Client: How does a small helical binder hold a surface that mixes aromatic rings, glycine-rich loop backbone and scattered charges? The target is a cupin domain-containing protein, and the binder has 93 residues.

Target: MKKDRLDAMTGGWFVGGFTPAAYTTTAVEVAVQHFPAGYCGAAHHHRQANEVTLLLSGRARMAGMLLVAGDILTLSPGVSSTFEALEACVTVVVKHPSVPNDKYLDTPVQPVPTQPEETHDA

Starting binder: SKEEAERRAERLIRRIIRGFRRTLRKAVKLAKNSKFSDNKIKYFIYDELEDFLLARGYDLNDFTREFMKRLVDRAFEVYKEFEKELEEEEKKQ

Predicted structure:
Amino acid sequence: MKKDRLDAMTGGWFVGGFTPAAYTTTAVEVAVQHFPAGYCGAAHHHRQANEVTLLLSGRARMAGMLLVAGDILTLSPGVSSTFEALEACVTVVVKHPSVPNDKYLDTPVQPVPTQPEETHDA
Amino acid sequence: SKEEAERRAERLIRRIIRGFRRTLRKAVKLAKNSKFSDNKIKYFIYDELEDFLLARGYDLNDFTREFMKRLVDRAFEVYKEFEKELEEEEKKQ
Repeated sequence: MKKDRLDAMTGGWFVGGFTPAAYTTTAVEVAVQHFPAGYCGAAHHHRQANEVTLLLSGRARMAGMLLVAGDILTLSPGVSSTFEALEACVTVVVKHPSVPNDKYLDTPVQPVPTQPEETHDA
Repeated sequence: SKEEAERRAERLIRRIIRGFRRTLRKAVKLAKNSKFSDNKIKYFIYDELEDFLLARGYDLNDFTREFMKRLVDRAFEVYKEFEKELEEEEKKQ
């Protein structure tokens, strides 16, 4: 039996393939997140994970859809995700599977150049 | 060496936080309008930091969750300084 606290987790992520976590697994990631009214996140997508977002409280516009408390929106891999908090929001997010660095901005960024002096032959 | 690696990590943290200051100033205003508590701010900072790092071309595979926690904690310190600054500005009004 193990008791944990959400405020001891990083970014509200409390289940997944990372540490700290209440339960470590690669099968899913789970978070509770909080956003102030007026928050507008960058447009992004996931390449491998399905993202299920429950809006627990507040009002939001997500992926072009108006959400009210109790709404659940599921985004398949590759589908653009945007999130705008119209009121202060609490969300529960589940991603399946738990994949490190599966989040990509919809607008490509220039890659950081390789550091040749740290390679032996490059 | 272990000391050299820690110095490099600290320099990286400072560089990231310096670039993130504009986002933190906006966050102070958003949270104030929503009466957002300190405990909730770190969740929001984490999300904003991910977006910021990706926008700057960082590979998040290079960052452990422990390093991300250091970044969030450092960003929160700056957030609290900016919160105090905003409160002092409003007292002059």

Consultant: It has to cover nonpolar surface while giving polar groups partners to replace water. The binder's second helix supplies most of the contacts, flanked by the first and third helices and the connecting loops. Every structure and every effect on binding here is computed, not measured.

Client: Would you expect F44I to loosen the binder's hold?

Consultant: Yes, the predicted hold loosens. In the second helix, F44 lies against the target's P36 and Y39, while isoleucine reaches only P36. The binder's S34 also loses its contacts. A shorter, branched side chain probably cannot span both target rings. The starting design remains the current lead.

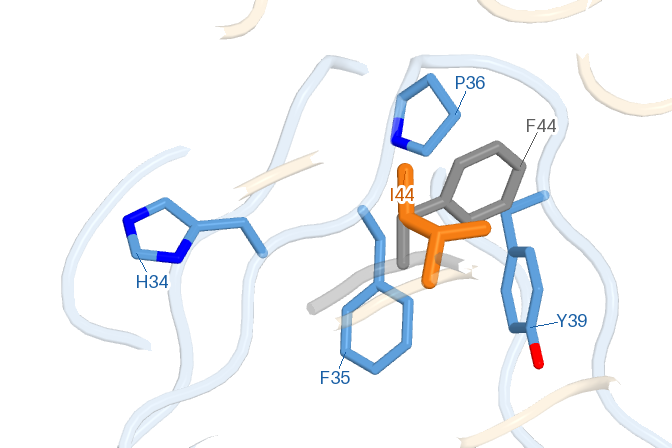
F44I near target H34, F35, P36 and Y39, with the old side chain gray, the new one orange and target residues blue. The close-ups each come from a single predicted structure, whose polar contacts are dashed; the discussion ignores those that don't recur across predictions.

Client: Gain, loss or no change from A55E?

Consultant: Essentially no change is predicted. This second-helix alanine grazes target L105 and V109. Glutamate rests against L105, and binder R15 gains a salt bridge to target E118, but the added contacts bring no evident benefit. Alanine stays.

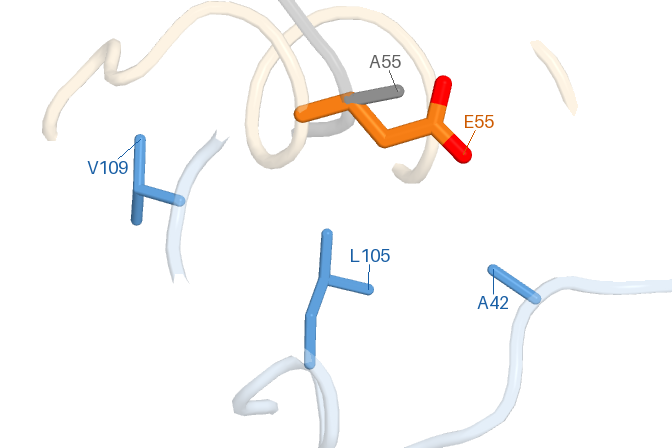
A55E beside target A42, L105 and V109.

Client: Does S34M impair binding?

Consultant: Yes, predicted binding is severely impaired. S34, in the loop after the first helix, touches target P36 and hydrogen-bonds to the backbone of target A37. The methionine variant cannot be placed reliably on the target, so crowding is only a guess. Serine stays.

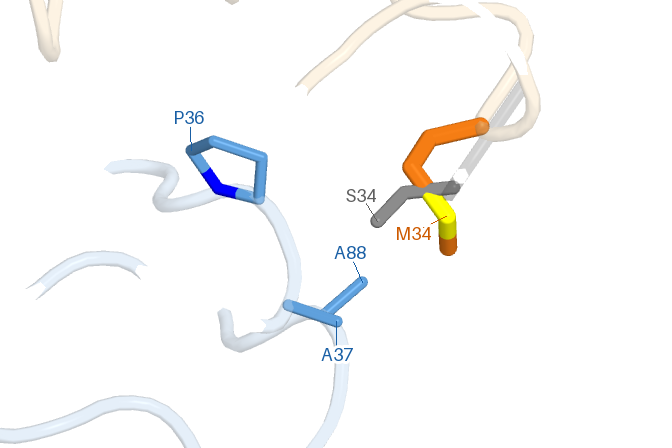
S34M with target P36, A37 and A88.

Client: Does F36V compromise binding relative to the current lead?

Consultant: No, it roughly matches it in the predictions. In the same loop, binder F36 contacts target H34, F35 and P36, whereas valine keeps only P36. The ring's wider reach seems dispensable here, but without a gain the substitution is not kept.

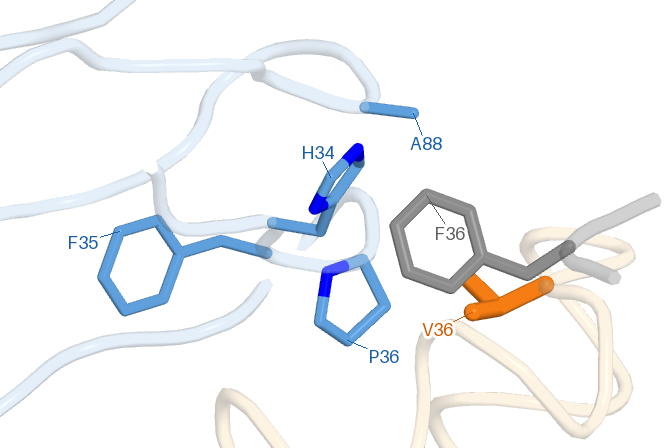
F36V near target H34, F35, P36 and A88.

Client: Would the Y43Q variant hurt the binder's grip?

Consultant: No, it is predicted to improve it. The second-helix tyrosine lies against target L6, G11, G12 and H34. Glutamine gives up L6, keeps both glycines and hydrogen-bonds to H34, suggesting that a flexible amide suits this histidine better than a bulky ring. Elsewhere, binder A31 meets target P36 and binder N39 meets target D7, while binder S34 loses its hydrogen bond and close packing. This becomes the current lead.

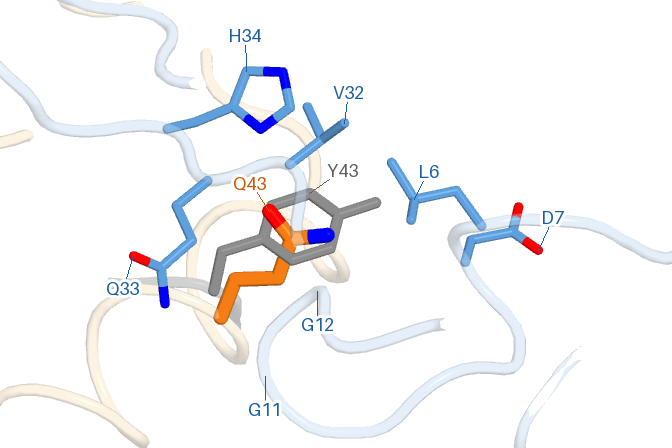
Y43Q among target L6, G11, G12, Q33 and H34.

Client: Tell me whether S34V with N39V affects binding.

Consultant: It seems to: predicted binding weakens greatly. Loop residue 34 goes from skimming target P36 to resting on it, and second-helix residue 39 still touches target D7. A hydrogen bond to target N101 shifts from binder N61 to D59. These contacts don't explain the loss, and neither substitution can be blamed alone. Both are dropped.

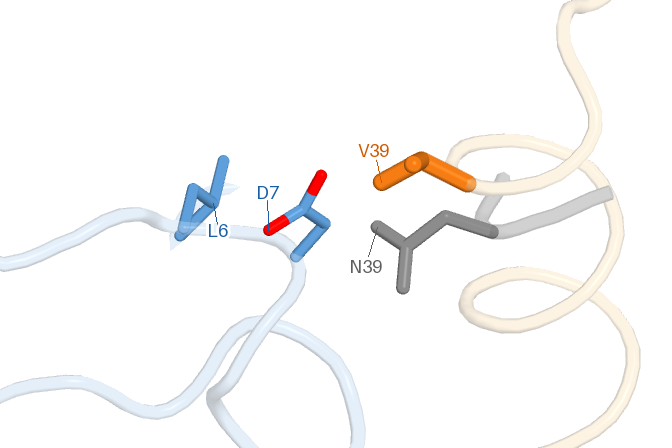
N39V beside target L6 and D7.

Client: Would you expect E50R with R65L to loosen the hold?

Consultant: Yes, the modelled hold loosens sharply. In the current lead, second-helix E50 forms a salt bridge with target K103, and third-helix R65 leans on target F18. The variant has no trustworthy bound arrangement. Putting arginine opposite lysine plausibly turns attraction into repulsion, but R65L could also contribute. Neither is kept.

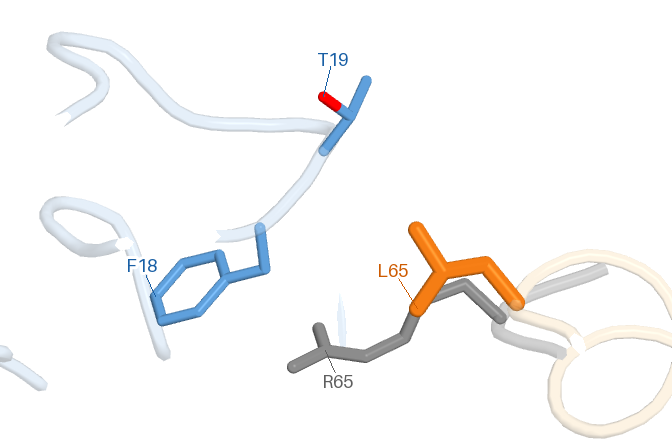
R65L near target F18 and T19, with the variant laid onto the earlier design's pose.

Client: Gain, loss or no change from K40Y?

Consultant: A predicted gain. Lysine in the second helix simply touches target H34, while tyrosine adds a hydrogen bond, which may account for the benefit. Binder Q43 also gains a hydrogen bond to the backbone of target V32 and contact with target Q33, and binder F36 reaches target A88. K40Y joins Y43Q in the current lead.

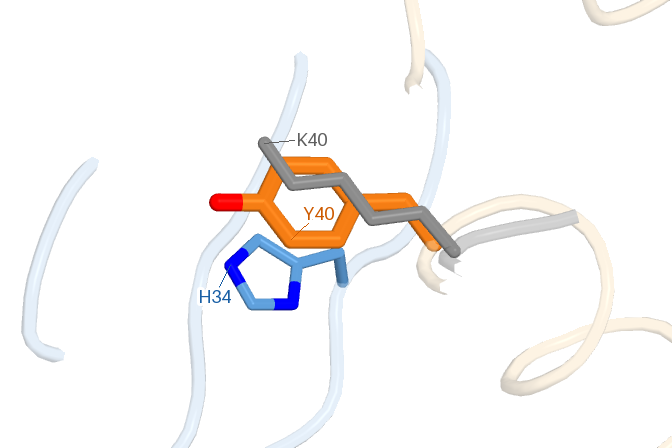
K40Y next to target H34.

Client: Does Y40Q with Y46F impair binding?

Consultant: No, the pair improves computed binding. Glutamine retains both packing and hydrogen bonding with target H34. Farther along the second helix, phenylalanine covers target T10, G11 and W13 as tyrosine does, so the hydroxyl appears unnecessary. Binder R65 gains contact with target T19, and binder Q43 loses its bond to target V32. The contacts don't clearly explain the gain or say which substitution earns it. Both are carried forward.

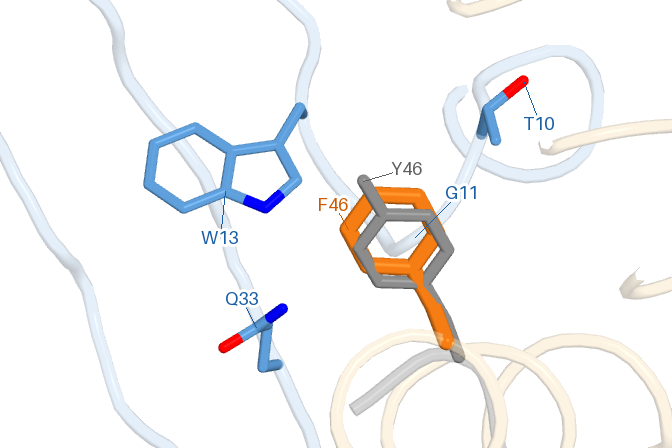
Y46F with target T10, G11, W13 and Q33.

Client: Does Q43Y with R65T compromise binding relative to the current lead?

Consultant: Yes, heavily, according to the prediction. Tyrosine at 43 bonds to the backbone of target L6 but forfeits glutamine's hydrogen bonds to the side chain and backbone of target H34. Threonine at 65 trades arginine's packing against target T10, F18 and T19 for a bond to the T19 backbone. The loss fits the earlier preference for glutamine at 43, though either substitution may contribute. Both are discarded.

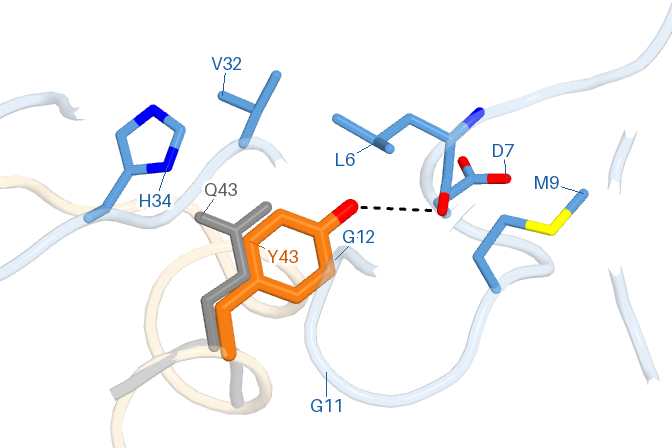
Q43Y among target L6, G11, G12 and H34.

Client: Would the variant with R15K and E48S hurt the grip?

Consultant: No, binding is expected to hold about steady. Neither arginine nor lysine at 15, in the first helix, makes a lasting target contact. In the second helix, E48 lies against target Y39, whereas serine hydrogen-bonds to it through its own backbone, perhaps an even exchange. The current lead stands.

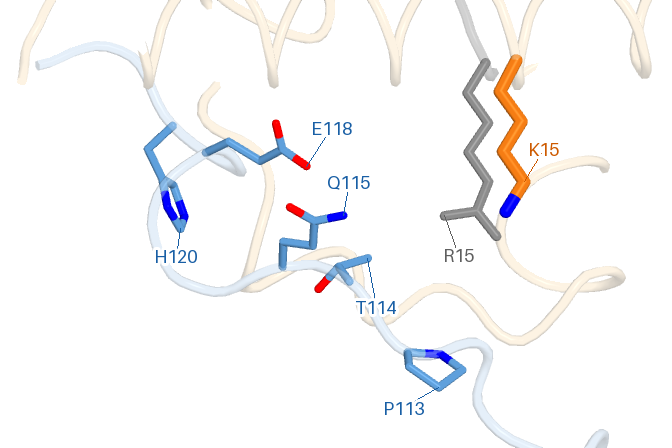
R15K with target P113, T114, Q115, E118 and H120.

Client: Tell me whether M68H affects binding.

Consultant: It seems to: modelled binding is much weaker. Third-helix M68 only brushes target T10, and histidine has no persistent target contact, so the interface explains little. Methionine may support the binder's own helical packing, but that is conjecture. It stays.

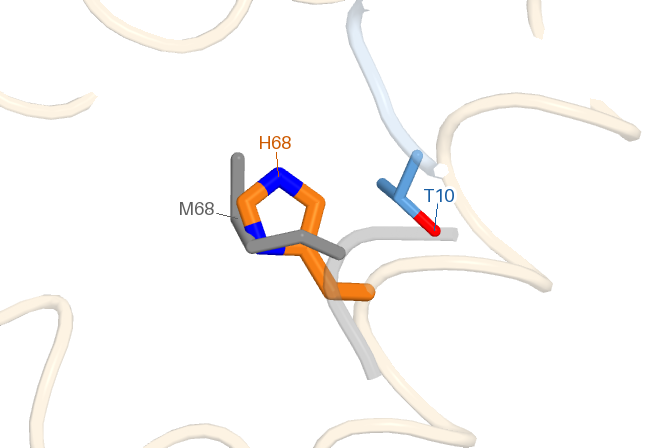
M68H near target T10.

Client: Would you expect D59T to loosen the hold?

Consultant: No, the predicted hold is about the same. D59, in the loop before the third helix, hydrogen-bonds to target N101, which threonine scarcely reaches. That bond apparently adds little, perhaps because water can replace it. The substitution is not adopted.

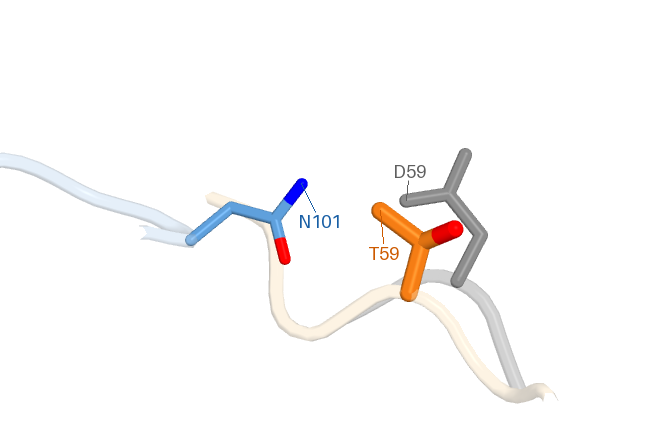
D59T beside target N101.

Client: Gain, loss or no change from N39F?

Consultant: A large predicted loss. In the current lead, N39 touches target D7 and hydrogen-bonds to its backbone. Phenylalanine spreads over target L6, D7 and G12 but cannot make that bond. Binder F36 also loses target A88, and binder F44 loses target F35. This target loop seems to prefer a small polar partner to broader nonpolar coverage. Asparagine stays.

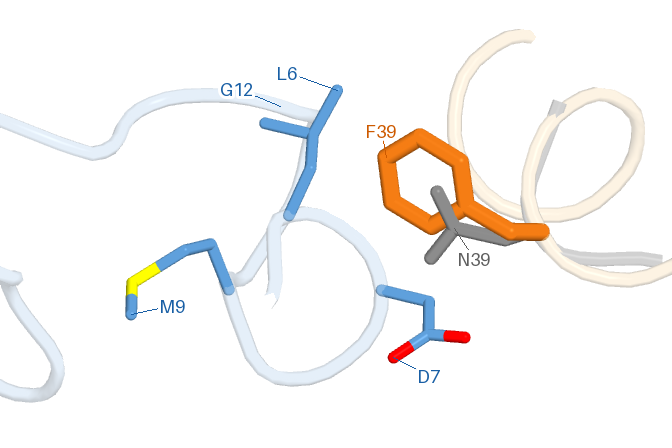
N39F among target L6, D7, M9 and G12.

Client: Does L30V with R65Y impair binding?

Consultant: Yes, computed binding falls steeply. Valine in the first helix keeps leucine's contacts with target P36 and G38. Tyrosine at 65 keeps target F18 and T19 but loses T10. Binder F44 and F46 also part from target F35 and W13, respectively. Poorer aromatic packing may be the cost, though it cannot be assigned to one substitution. Neither is retained.

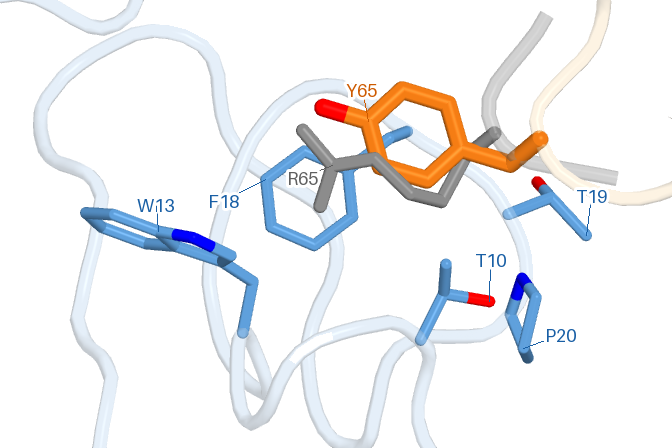
R65Y with target T10, W13, F18, T19 and P20.

Client: Does Q40D compromise binding relative to the current lead?

Consultant: Yes, it is predicted to bind less well. Both side chains touch target H34 and hydrogen-bond to it, so the contacts don't reveal why. Aspartate's shorter reach, or the cost of partly burying its charge, could matter. Glutamine stays.

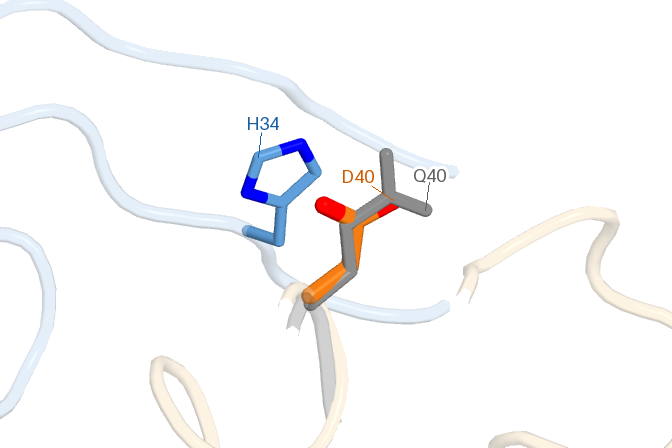
Q40D next to target H34.

Client: Would the variant with R11T and F44Q hurt the grip?

Consultant: Yes, the expected grip is far weaker. First-helix position 11 has no stable target contact either way. F44 spans target F35, P36 and Y39, while glutamine keeps only P36, and binder A31, F36 and Q43 lose some packing too. This echoes F44I and suggests the ring matters, although R11T is not cleared. Both are dropped.

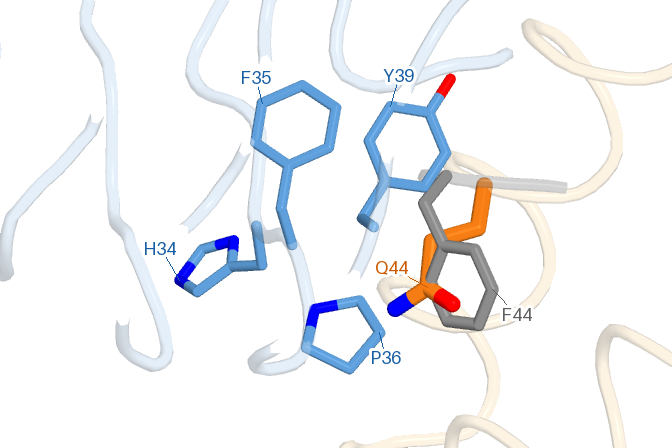
F44Q near target H34, F35, P36 and Y39.

Client: Tell me whether R15Q affects binding.

Consultant: It seems to: predicted binding drops sharply. Neither residue holds steadily to the target, though binder Q43 loses target Q33 and binder F44 loses target F35. Since lysine is tolerated alongside E48S, positive charge here may help at a distance, but direct contacts don't explain the result. Arginine stays.

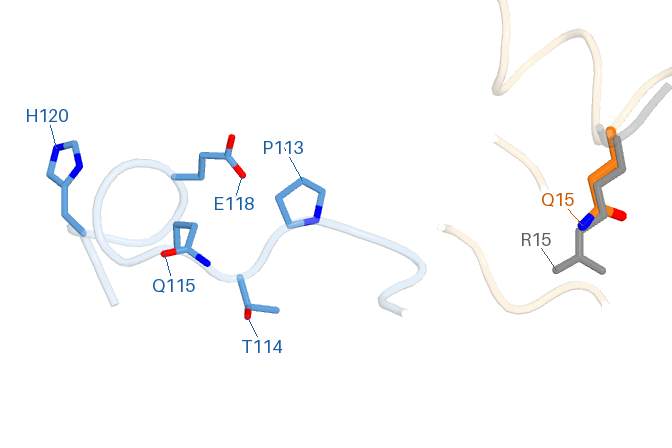
R15Q with target P113, T114, Q115, E118 and H120.

Client: Which design comes out best overall?

Consultant: The one carrying K40Q, Y43Q and Y46F relative to the start. Its predicted binding is far better than the starting design's, and its interface is modelled with confidence.

Final binder: SKEEAERRAERLIRRIIRGFRRTLRKAVKLAKNSKFSDNQIKQFIFDELEDFLLARGYDLNDFTREFMKRLVDRAFEVYKEFEKELEEEEKKQ

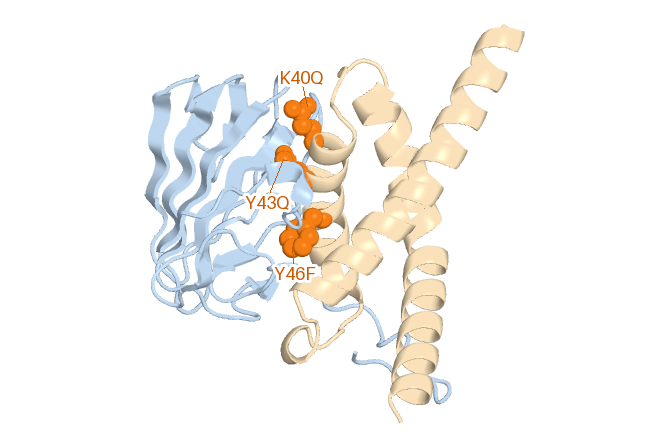
The whole final complex, with the target pale blue, the binder pale orange and side chains that differ from the start as orange spheres.

Client: So what does this target want from a binder?

Consultant: The predictions favor a second helix that presents neutral amides beside aromatic rings. Binder N39 bonds to the backbone of target D7, while binder Q40 and Q43 bond to target H34. Binder F44 covers target F35, P36 and Y39, and binder F46 covers target T10, G11 and W13, although Q40 and F46 are adopted only as a pair.

The modelled interface also uses acids: binder D47 bonds to target Q33, and binder E50 and D51 pair with target K103. Binder L30, L54 and R65 add flanking packing. None of these is varied alone, so their individual worth is uncertain. Binder positions 36, 48, 55 and 59 tolerate the substitutions tried.

The predictions disfavor removing the binder's ring at 44, or placing phenylalanine at 39, aspartate at 40, tyrosine at 43 or methionine at 34. Every paired variant that replaces R65 also fares poorly. Finally, they favor keeping the binder's M68 and a positive residue at 15, even though neither makes much direct contact with the target.